# Side-chain replacements in a nanobody against an MmcQ/YjbR family protein

The target was an MmcQ/YjbR family DNA-binding protein from Bacillota.

Target sequence: MNKKELAAHCLTQTGAREDYPFGPDPLVMKVASKMFALISDEGGFDNIALKCEPETAYLLRQQYAAVKPGYHLNKQHWNTVVMDGTVPDEEIRAMIDHSYALVARKLTRAEKQSLGL

Starting nanobody, numbered sequentially rather than by an antibody scheme: EVQLVESGGGVVQPGGSLRLSCAASGFTISEYAMYWYRQAAGIERELIASINPRGIINYVDSVKGRFTISRDNSENTMYLQMNSLRAEDTGLYYCTAFNILKLVLPRGSDYLYWGQGTLVTVSS

Co-folded model of the target and the binder:
Amino acid sequence: MNKKELAAHCLTQTGAREDYPFGPDPLVMKVASKMFALISDEGGFDNIALKCEPETAYLLRQQYAAVKPGYHLNKQHWNTVVMDGTVPDEEIRAMIDHSYALVARKLTRAEKQSLGL
Amino acid sequence: EVQLVESGGGVVQPGGSLRLSCAASGFTISEYAMYWYRQAAGIERELIASINPRGIINYVDSVKGRFTISRDNSENTMYLQMNSLRAEDTGLYYCTAFNILKLVLPRGSDYLYWGQGTLVTVSS
Repeated sequence: MNKKELAAHCLTQTGAREDYPFGPDPLVMKVASKMFALISDEGGFDNIALKCEPETAYLLRQQYAAVKPGYHLNKQHWNTVVMDGTVPDEEIRAMIDHSYALVARKLTRAEKQSLGL
Repeated sequence: EVQLVESGGGVVQPGGSLRLSCAASGFTISEYAMYWYRQAAGIERELIASINPRGIINYVDSVKGRFTISRDNSENTMYLQMNSLRAEDTGLYYCTAFNILKLVLPRGSDYLYWGQGTLVTVSS
């Protein structure tokens, strides 16, 4: 998947929106005020940082060299996935869906109602 | 009725060999990444080897060249061939099965299964 395809999948999530709180890179995907994905093209490959439970994050890093600890993020709860073709697209989509679900369940009751969640 | 059952552990001399098996029942391992862990007394468990559904294999440096992971999807079983065993290889060895595609909230444990372990003792 490339940056456009990553962003398109993120935007399929209810209440997902794009933001650029740090300038033109990274593209930040948010639900309400909370980040669930950061998409960048620095370093020669498109990449996406995603929230993940620590045990799952560790297992994914062992399965794929392209899955690394989140750069400038909590390394226990964030992975960076490099789009080098080694991680199957369906698994990348599952990682996006998981990141969104973790963030969305932490929203306030008012935020959830406002978004139809 | 879902189980991962390890076998093949035992007592062996330094320099010896053992072959561990991880047999799955109640699910098929073909779509799962499979992992071997070991845990020595008083130490956190460590992942030592993995094999994914596409056959990509990884080892930690401490076992590379001595251990060989493999899987047989027709027997629903993963193996660990351990050669040139050392005292520091002593511990409880257990397997896991993991599939990110099965991780759907609020789902049960279909995405991750653990075995109970088999004891390896390298006598010194």

All structures and outcomes described here were computed, and none was confirmed by experiment.

Trial 1. R54Y+L112K replaced the binder's R54 in CDR2, which rested on target P88, and L112 in CDR3, which touched target L59. The sequence containing both was predicted to bind more loosely, so the starting design remained the parent sequence, the best so far and the basis for the next trial. Y54 met target Y64 and P88, while K112 formed a salt bridge with target E55. That bridge may not have repaid the lost hydrophobic contact, though either replacement could have been responsible.

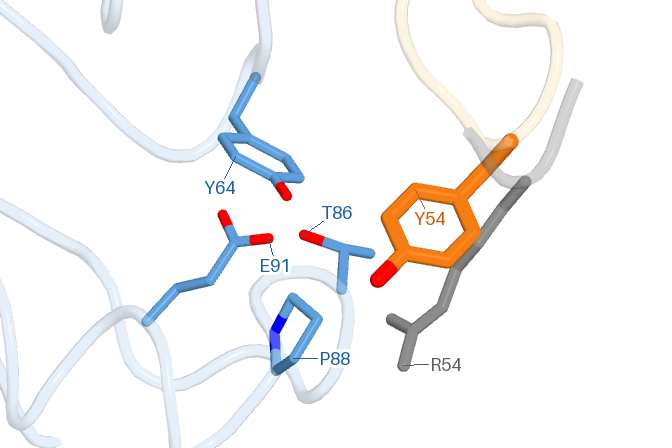
R54Y near target Y64, T86, P88 and E91, with the old side chain gray, the new one orange and target residues blue. Here and below, any dashes link polar atoms that lie close in one sampled model; the text goes by what most predictions agree on, which may be fewer bonds.

Trial 2. F98E put a carboxylate in place of a CDR3 ring that lay against target T56, L59 and L60. Set against the parent sequence, the variant was a far weaker predicted binder. It could not be placed reliably on the target, probably because this largely nonpolar patch offered little compensation for burying a charge.

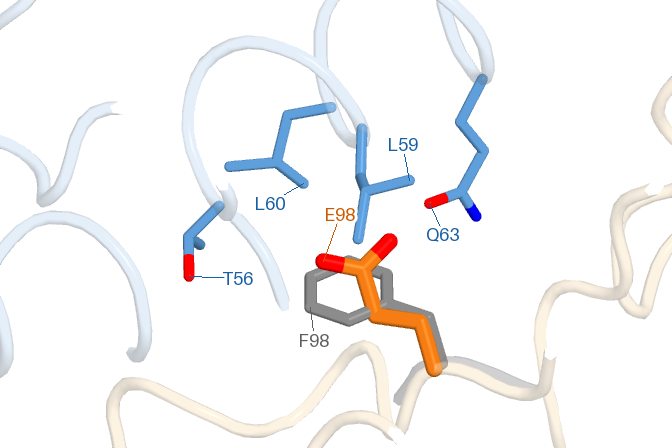
F98E, laid onto the parent sequence's pose, with target T56, L59, L60 and Q63.

Trial 3. S50R lengthened a small CDR2 residue that only grazed target Q62. With it, the modelled binder appeared to bind much less tightly. No dependable pose emerged. Arginine may have been too large for the site, since a lightly contacting residue need not have free space around it.

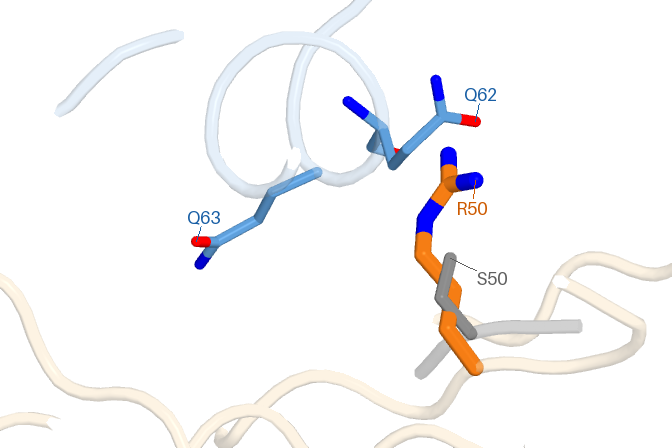
S50R beside target Q62 and Q63.

Trial 4. F98W enlarged the binder's ring over target T56, L59 and L60. For predicted binding, the replacement was very harmful, and the placement of the nanobody became uncertain. Taken with F98E, this suggested that the site needed a particular size and shape as well as hydrophobic character.

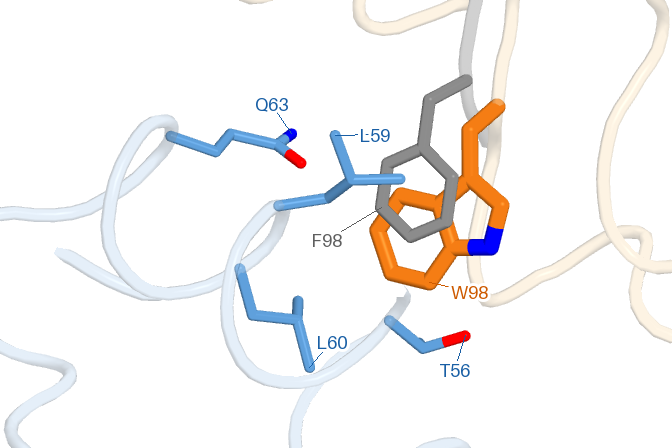
F98W with target T56, L59, L60 and Q63.

Trial 5. I100N introduced an amide where a CDR3 isoleucine touched target L60 and E91. Relative to the parent sequence, it weakened the predicted association. N100 hydrogen-bonded to target Q63 and E91 but left L60, while binder Y35 and L103 gained contacts. The added hydrogen bonds, which compete with bonds to water, apparently did not make up for well-fitted nonpolar packing.

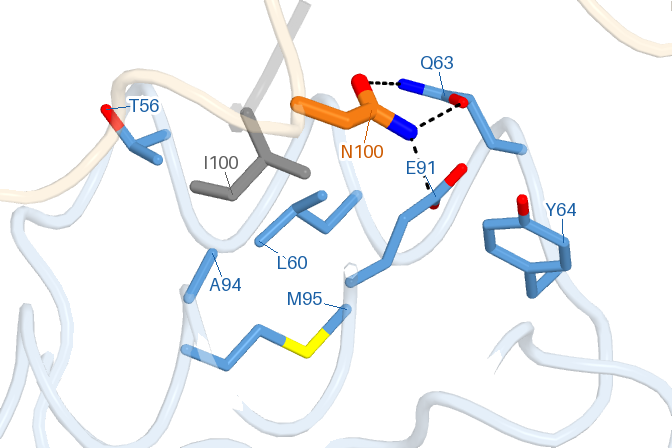
I100N among target T56, L60, Q63, Y64, E91, A94 and M95.

Trial 6. P53S+I100A replaced a CDR2 proline that brushed target Q63 and shortened the isoleucine on target L60 and E91. When modelled, the pair appeared to impair binding severely. S53 made no lasting contact, A100 kept only E91, and other binder contacts shifted. An underfilled space beside L60 was a plausible cause, but losing proline's rigidity could also have mattered.

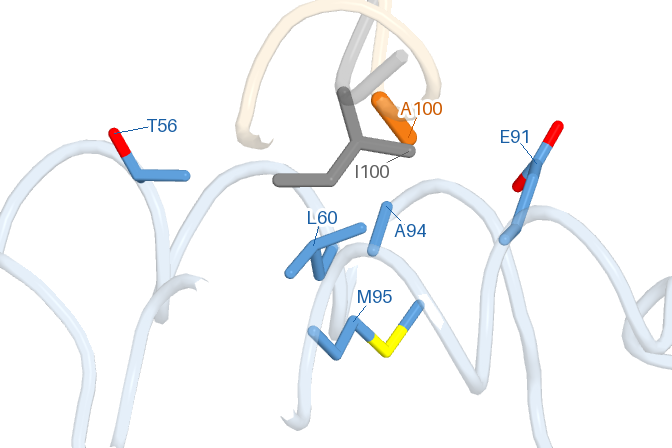
I100A with target T56, L60, E91, A94 and M95.

Trial 7. Y35I+N52L changed a CDR1 tyrosine that lay on target L59 and hydrogen-bonded to its backbone, along with a CDR2 asparagine against target Q63. The resulting sequence was predicted to bind more loosely. Both new side chains kept those neighbors, but the hydrogen bond disappeared and binder A33 left Q63, despite new CDR3 contacts. This region may have needed polar groups as well as packing.

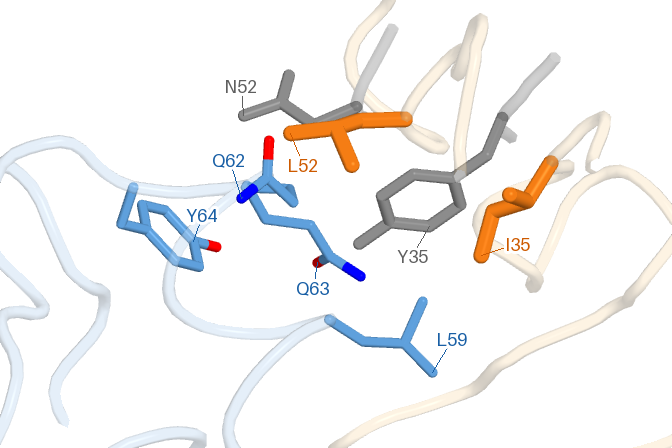
Y35I+N52L near target L59, Q62, Q63 and Y64.

Trial 8. Y35F+L112W removed the binder hydroxyl bonded to the backbone of target L59 and enlarged a leucine touching that same residue. The variant was a much weaker predicted binder than the parent sequence, with no trustworthy pose. The missing hydrogen bond, crowding by tryptophan, or both could have accounted for this.

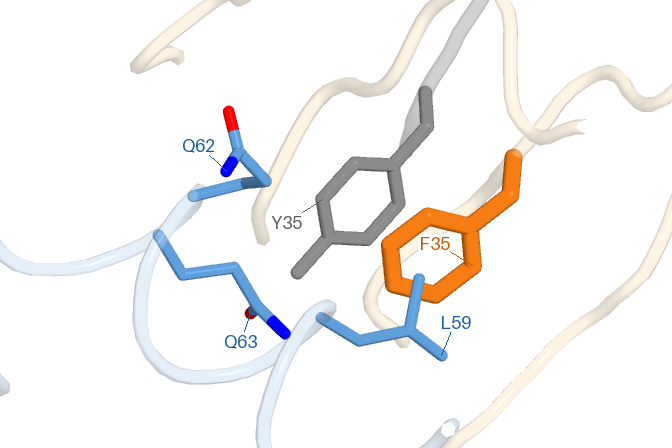
Y35F beside target L59, Q62 and Q63.

Trial 9. P53R+I56G altered two CDR2 residues, the proline that skimmed target Q63 and an isoleucine without a stable target contact. With these replacements, the binder was predicted to bind more tightly, and it became the parent sequence. R53 formed salt bridges with target E90 and E91, while G56 stayed out of contact. Binder Y35 and N52 also gained hydrogen bonds to target Q63. Charge pairing with the adjacent glutamates was the likeliest explanation, although P53R was not tested alone.

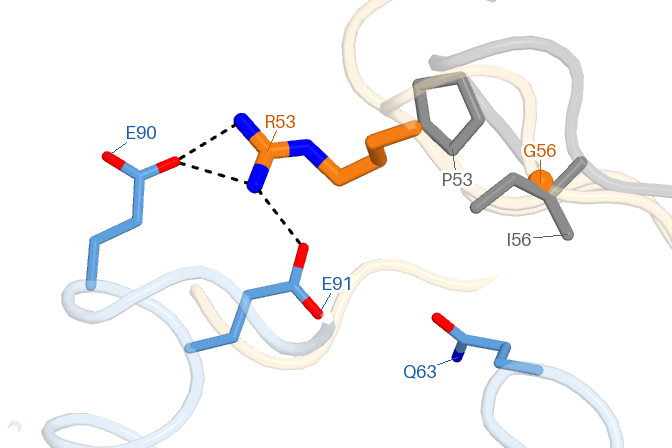
P53R+I56G with target Q63, E90 and E91.

Trial 10. A33G removed a CDR1 methyl group that pressed on target Q63. For computed binding, this was beneficial, and it was carried forward. G33 scarcely reached Q63, but binder R54 gained a hydrogen bond to the backbone of target G85, and binder N58 switched its bond from the backbone of target Q62 to the side chain. Extra room or flexibility may have let the neighboring loop settle.

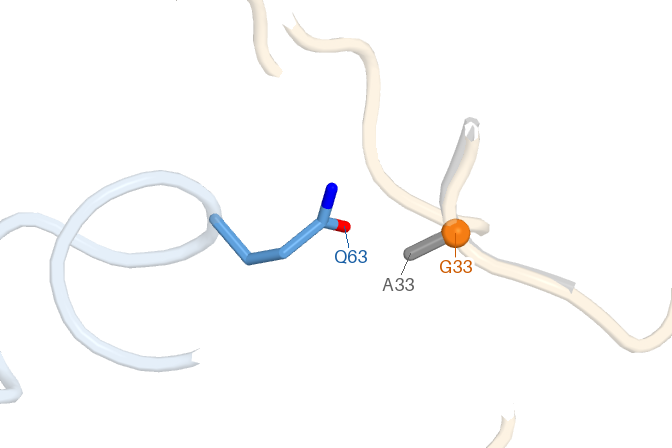
A33G next to target Q63.

Trial 11. I57T+L101I changed a CDR2 residue with no regular target partner and a CDR3 leucine lying on target E90 and E91. The pair strengthened the predicted association and joined the parent sequence. T57 made no steady contact, whereas I101 added target A94. Binder V104 reached target A94 and D97, and the backbone of binder I51 bonded to target Q63, although binder Y35, L103 and L105 gave up contacts. Branching closer to the backbone at position 101 may have reshaped CDR3, but the two replacements were not separated.

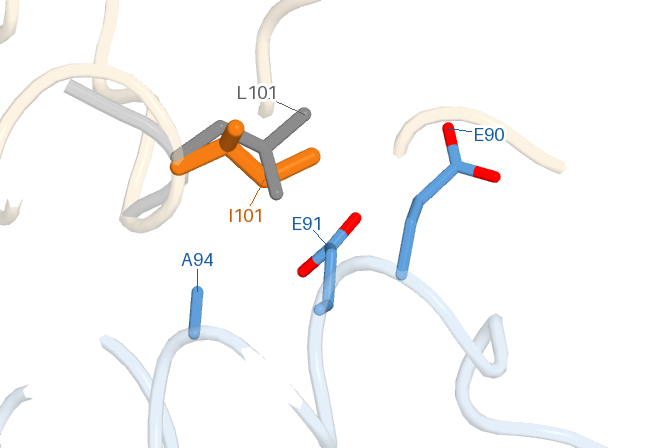
L101I against target E90, E91 and A94.

Trial 12. N52L+R53N replaced the binder asparagine that now hydrogen-bonded to target Q63 and touched Y64, together with the arginine paired with target E90 and E91. In the model, this appeared to impair binding greatly, and no reliable arrangement was found. Leucine lacks a hydrogen-bonding side chain and asparagine lacks a charge, so CDR2 probably lost polar anchoring at both positions.

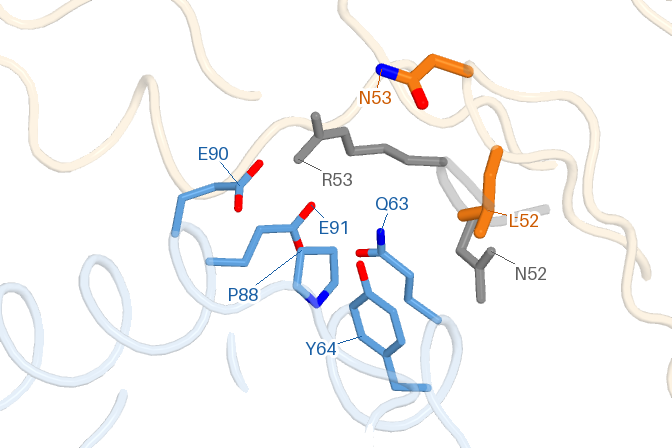
N52L+R53N with target Q63, Y64, P88, E90 and E91.

Trial 13. Y35A+I101F removed the binder's ring on target L59 and Q63 and introduced one where isoleucine met target E90, E91 and A94. The sequence containing them was predicted to bind far more loosely. Its pose was too uncertain to interpret, though a cavity at position 35 or excess bulk at 101 would have fitted the result.

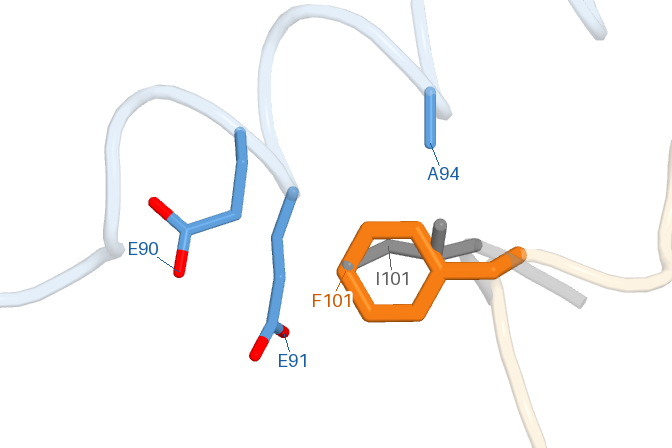
I101F near target E90, E91 and A94.

Trial 14. R107K exchanged one positive residue for another at a CDR3 position with no persistent target contact. The variant was predicted to be a roughly equivalent binder, and the parent sequence was retained. K107 also found no partner, consistent with a conservative change away from the interface.

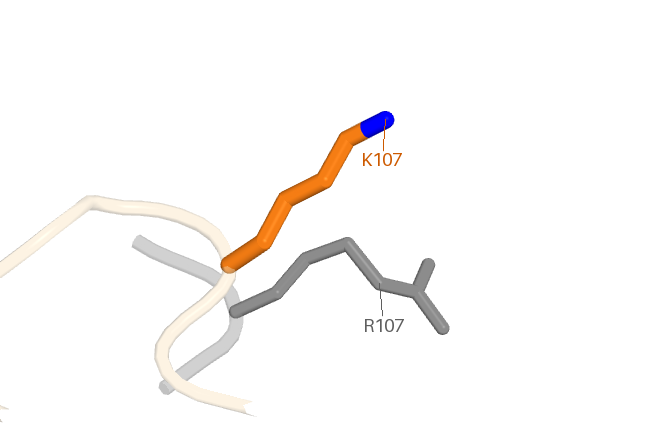
R107K, with no target residue near enough to draw.

Trial 15. N99S+L105K changed two CDR3 residues, neither of which held a steady target contact at this stage. With them, the modelled binder appeared to bind more tightly, and both were kept. Neither new side chain engaged the target, but binder I100 gained target M95 and H98, and binder Y35 recovered its hydrogen bond to target Q63. Direct contacts did not explain the gain, which may have come from a change in loop shape.

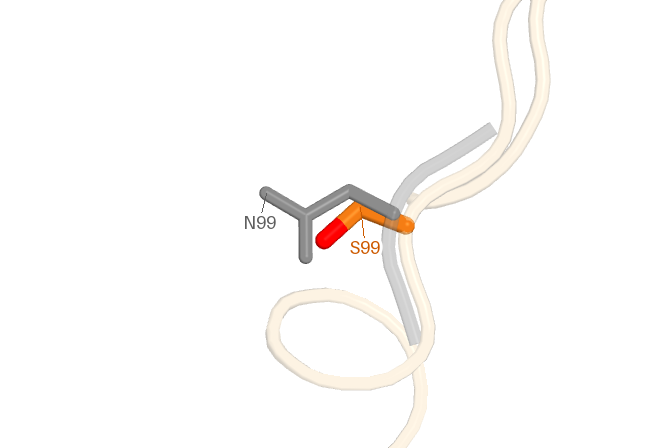
N99S, with no target residue close enough to show.

Trial 16. N52S+L103F shortened the binder asparagine on target Q63 and Y64 and enlarged a CDR3 leucine that was again touching target H98. For predicted binding, the combination was very harmful. S52 kept only Y64, while F103 touched target T56 as well as H98. Binder Y35 lost its bond to Q63, and binder F98 and I100 lost target L60 and M95, respectively. Disrupted bonding around Q63 was a likely cause, though the new ring might also have displaced its neighbors.

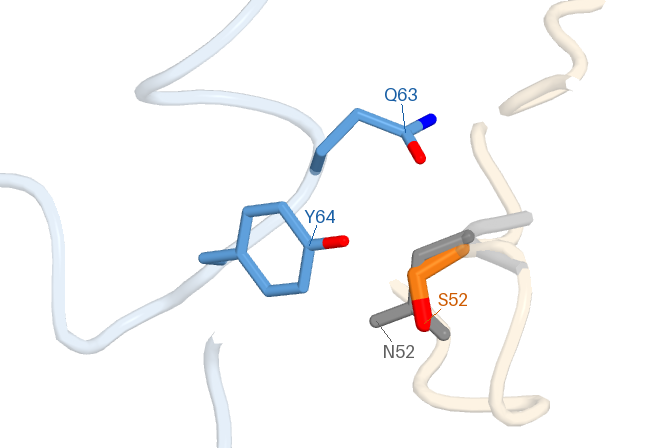
N52S beside target Q63 and Y64.

Trial 17. S50K+I100F enlarged the binder serine now bonded to the backbone of target Q62 and the isoleucine nestled among target L60, E91, A94, M95 and H98. Relative to the parent sequence, this greatly weakened the computed association and left no credible pose. Either site may have been overfilled, and the earlier S50R result suggested that a long, positive residue at position 50 could have sufficed.

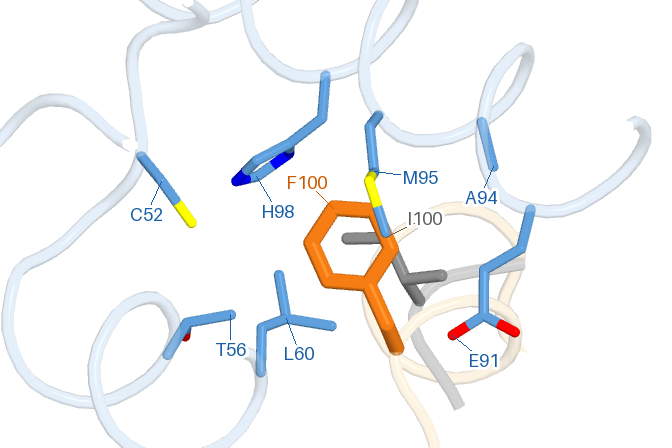
I100F among target C52, T56, L60, E91, A94, M95 and H98.

Trial 18. R54Y+L103N replaced the binder arginine that lay on target P88 and bonded to the backbones of G85 and T86, plus the leucine against target H98. As modelled, the pair appeared to impair binding sharply and was not kept. Y54 retained P88 without those hydrogen bonds, and N103 hardly reached H98. Binder M34 lost a backbone bond to target Q63, and binder V104 also left H98. Either replacement could have contributed, since R54Y had a partner both here and in trial 1.

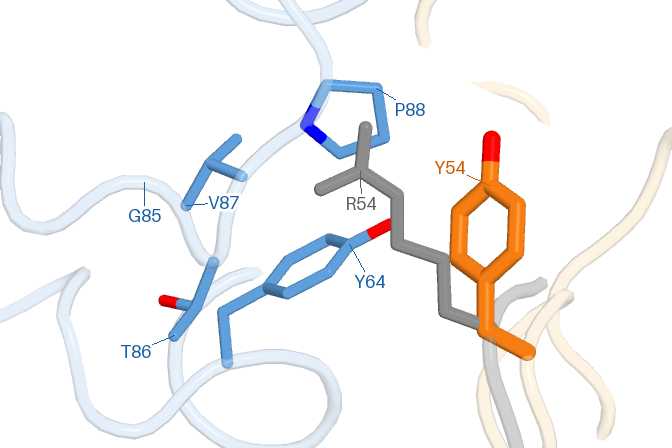
R54Y with target Y64, G85, T86, V87 and P88.

The best design came from trial 15 and carried A33G+P53R+I56G+I57T+N99S+L101I+L105K. It was predicted to bind far better than the starting nanobody, with a confidently modelled interface.

Final sequence: EVQLVESGGGVVQPGGSLRLSCAASGFTISEYGMYWYRQAAGIERELIASINRRGGTNYVDSVKGRFTISRDNSENTMYLQMNSLRAEDTGLYYCTAFSIIKLVKPRGSDYLYWGQGTLVTVSS

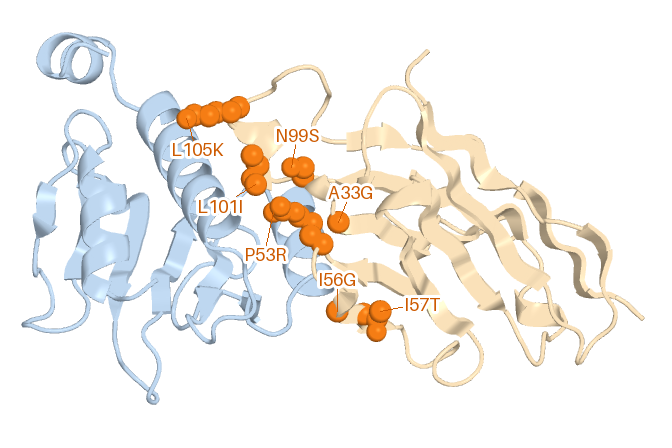
The final complex, with the target pale blue, the binder pale orange and side chains that differ from the start as orange spheres.

Against this target, the predictions favored closely fitted hydrophobic residues in CDR3: F98 on target T56, L59 and L60, and I100 between target L60 and the helix bearing E91 to H98. Aliphatic I101, L103 and V104 extended the binder's coverage of that helix, while framework L47 covered target Y58 and Q62.

They also favored a polar network around target Q62 and Q63, supplied by the binder's Y35, small S50, N52 and N58 and the backbones of M34 and I51, with glycine nearby at position 33. Arginines suited binder position 53, facing target E90 and E91, and position 54, facing the backbone of target G85 and T86.

The clearest things to avoid were a negative charge or larger ring at binder position 98, a polar amide at 100 and a long, positive side chain at 50. Replacing Y35, N52 or R54 also consistently accompanied weaker predicted binding, though that evidence came only from paired replacements.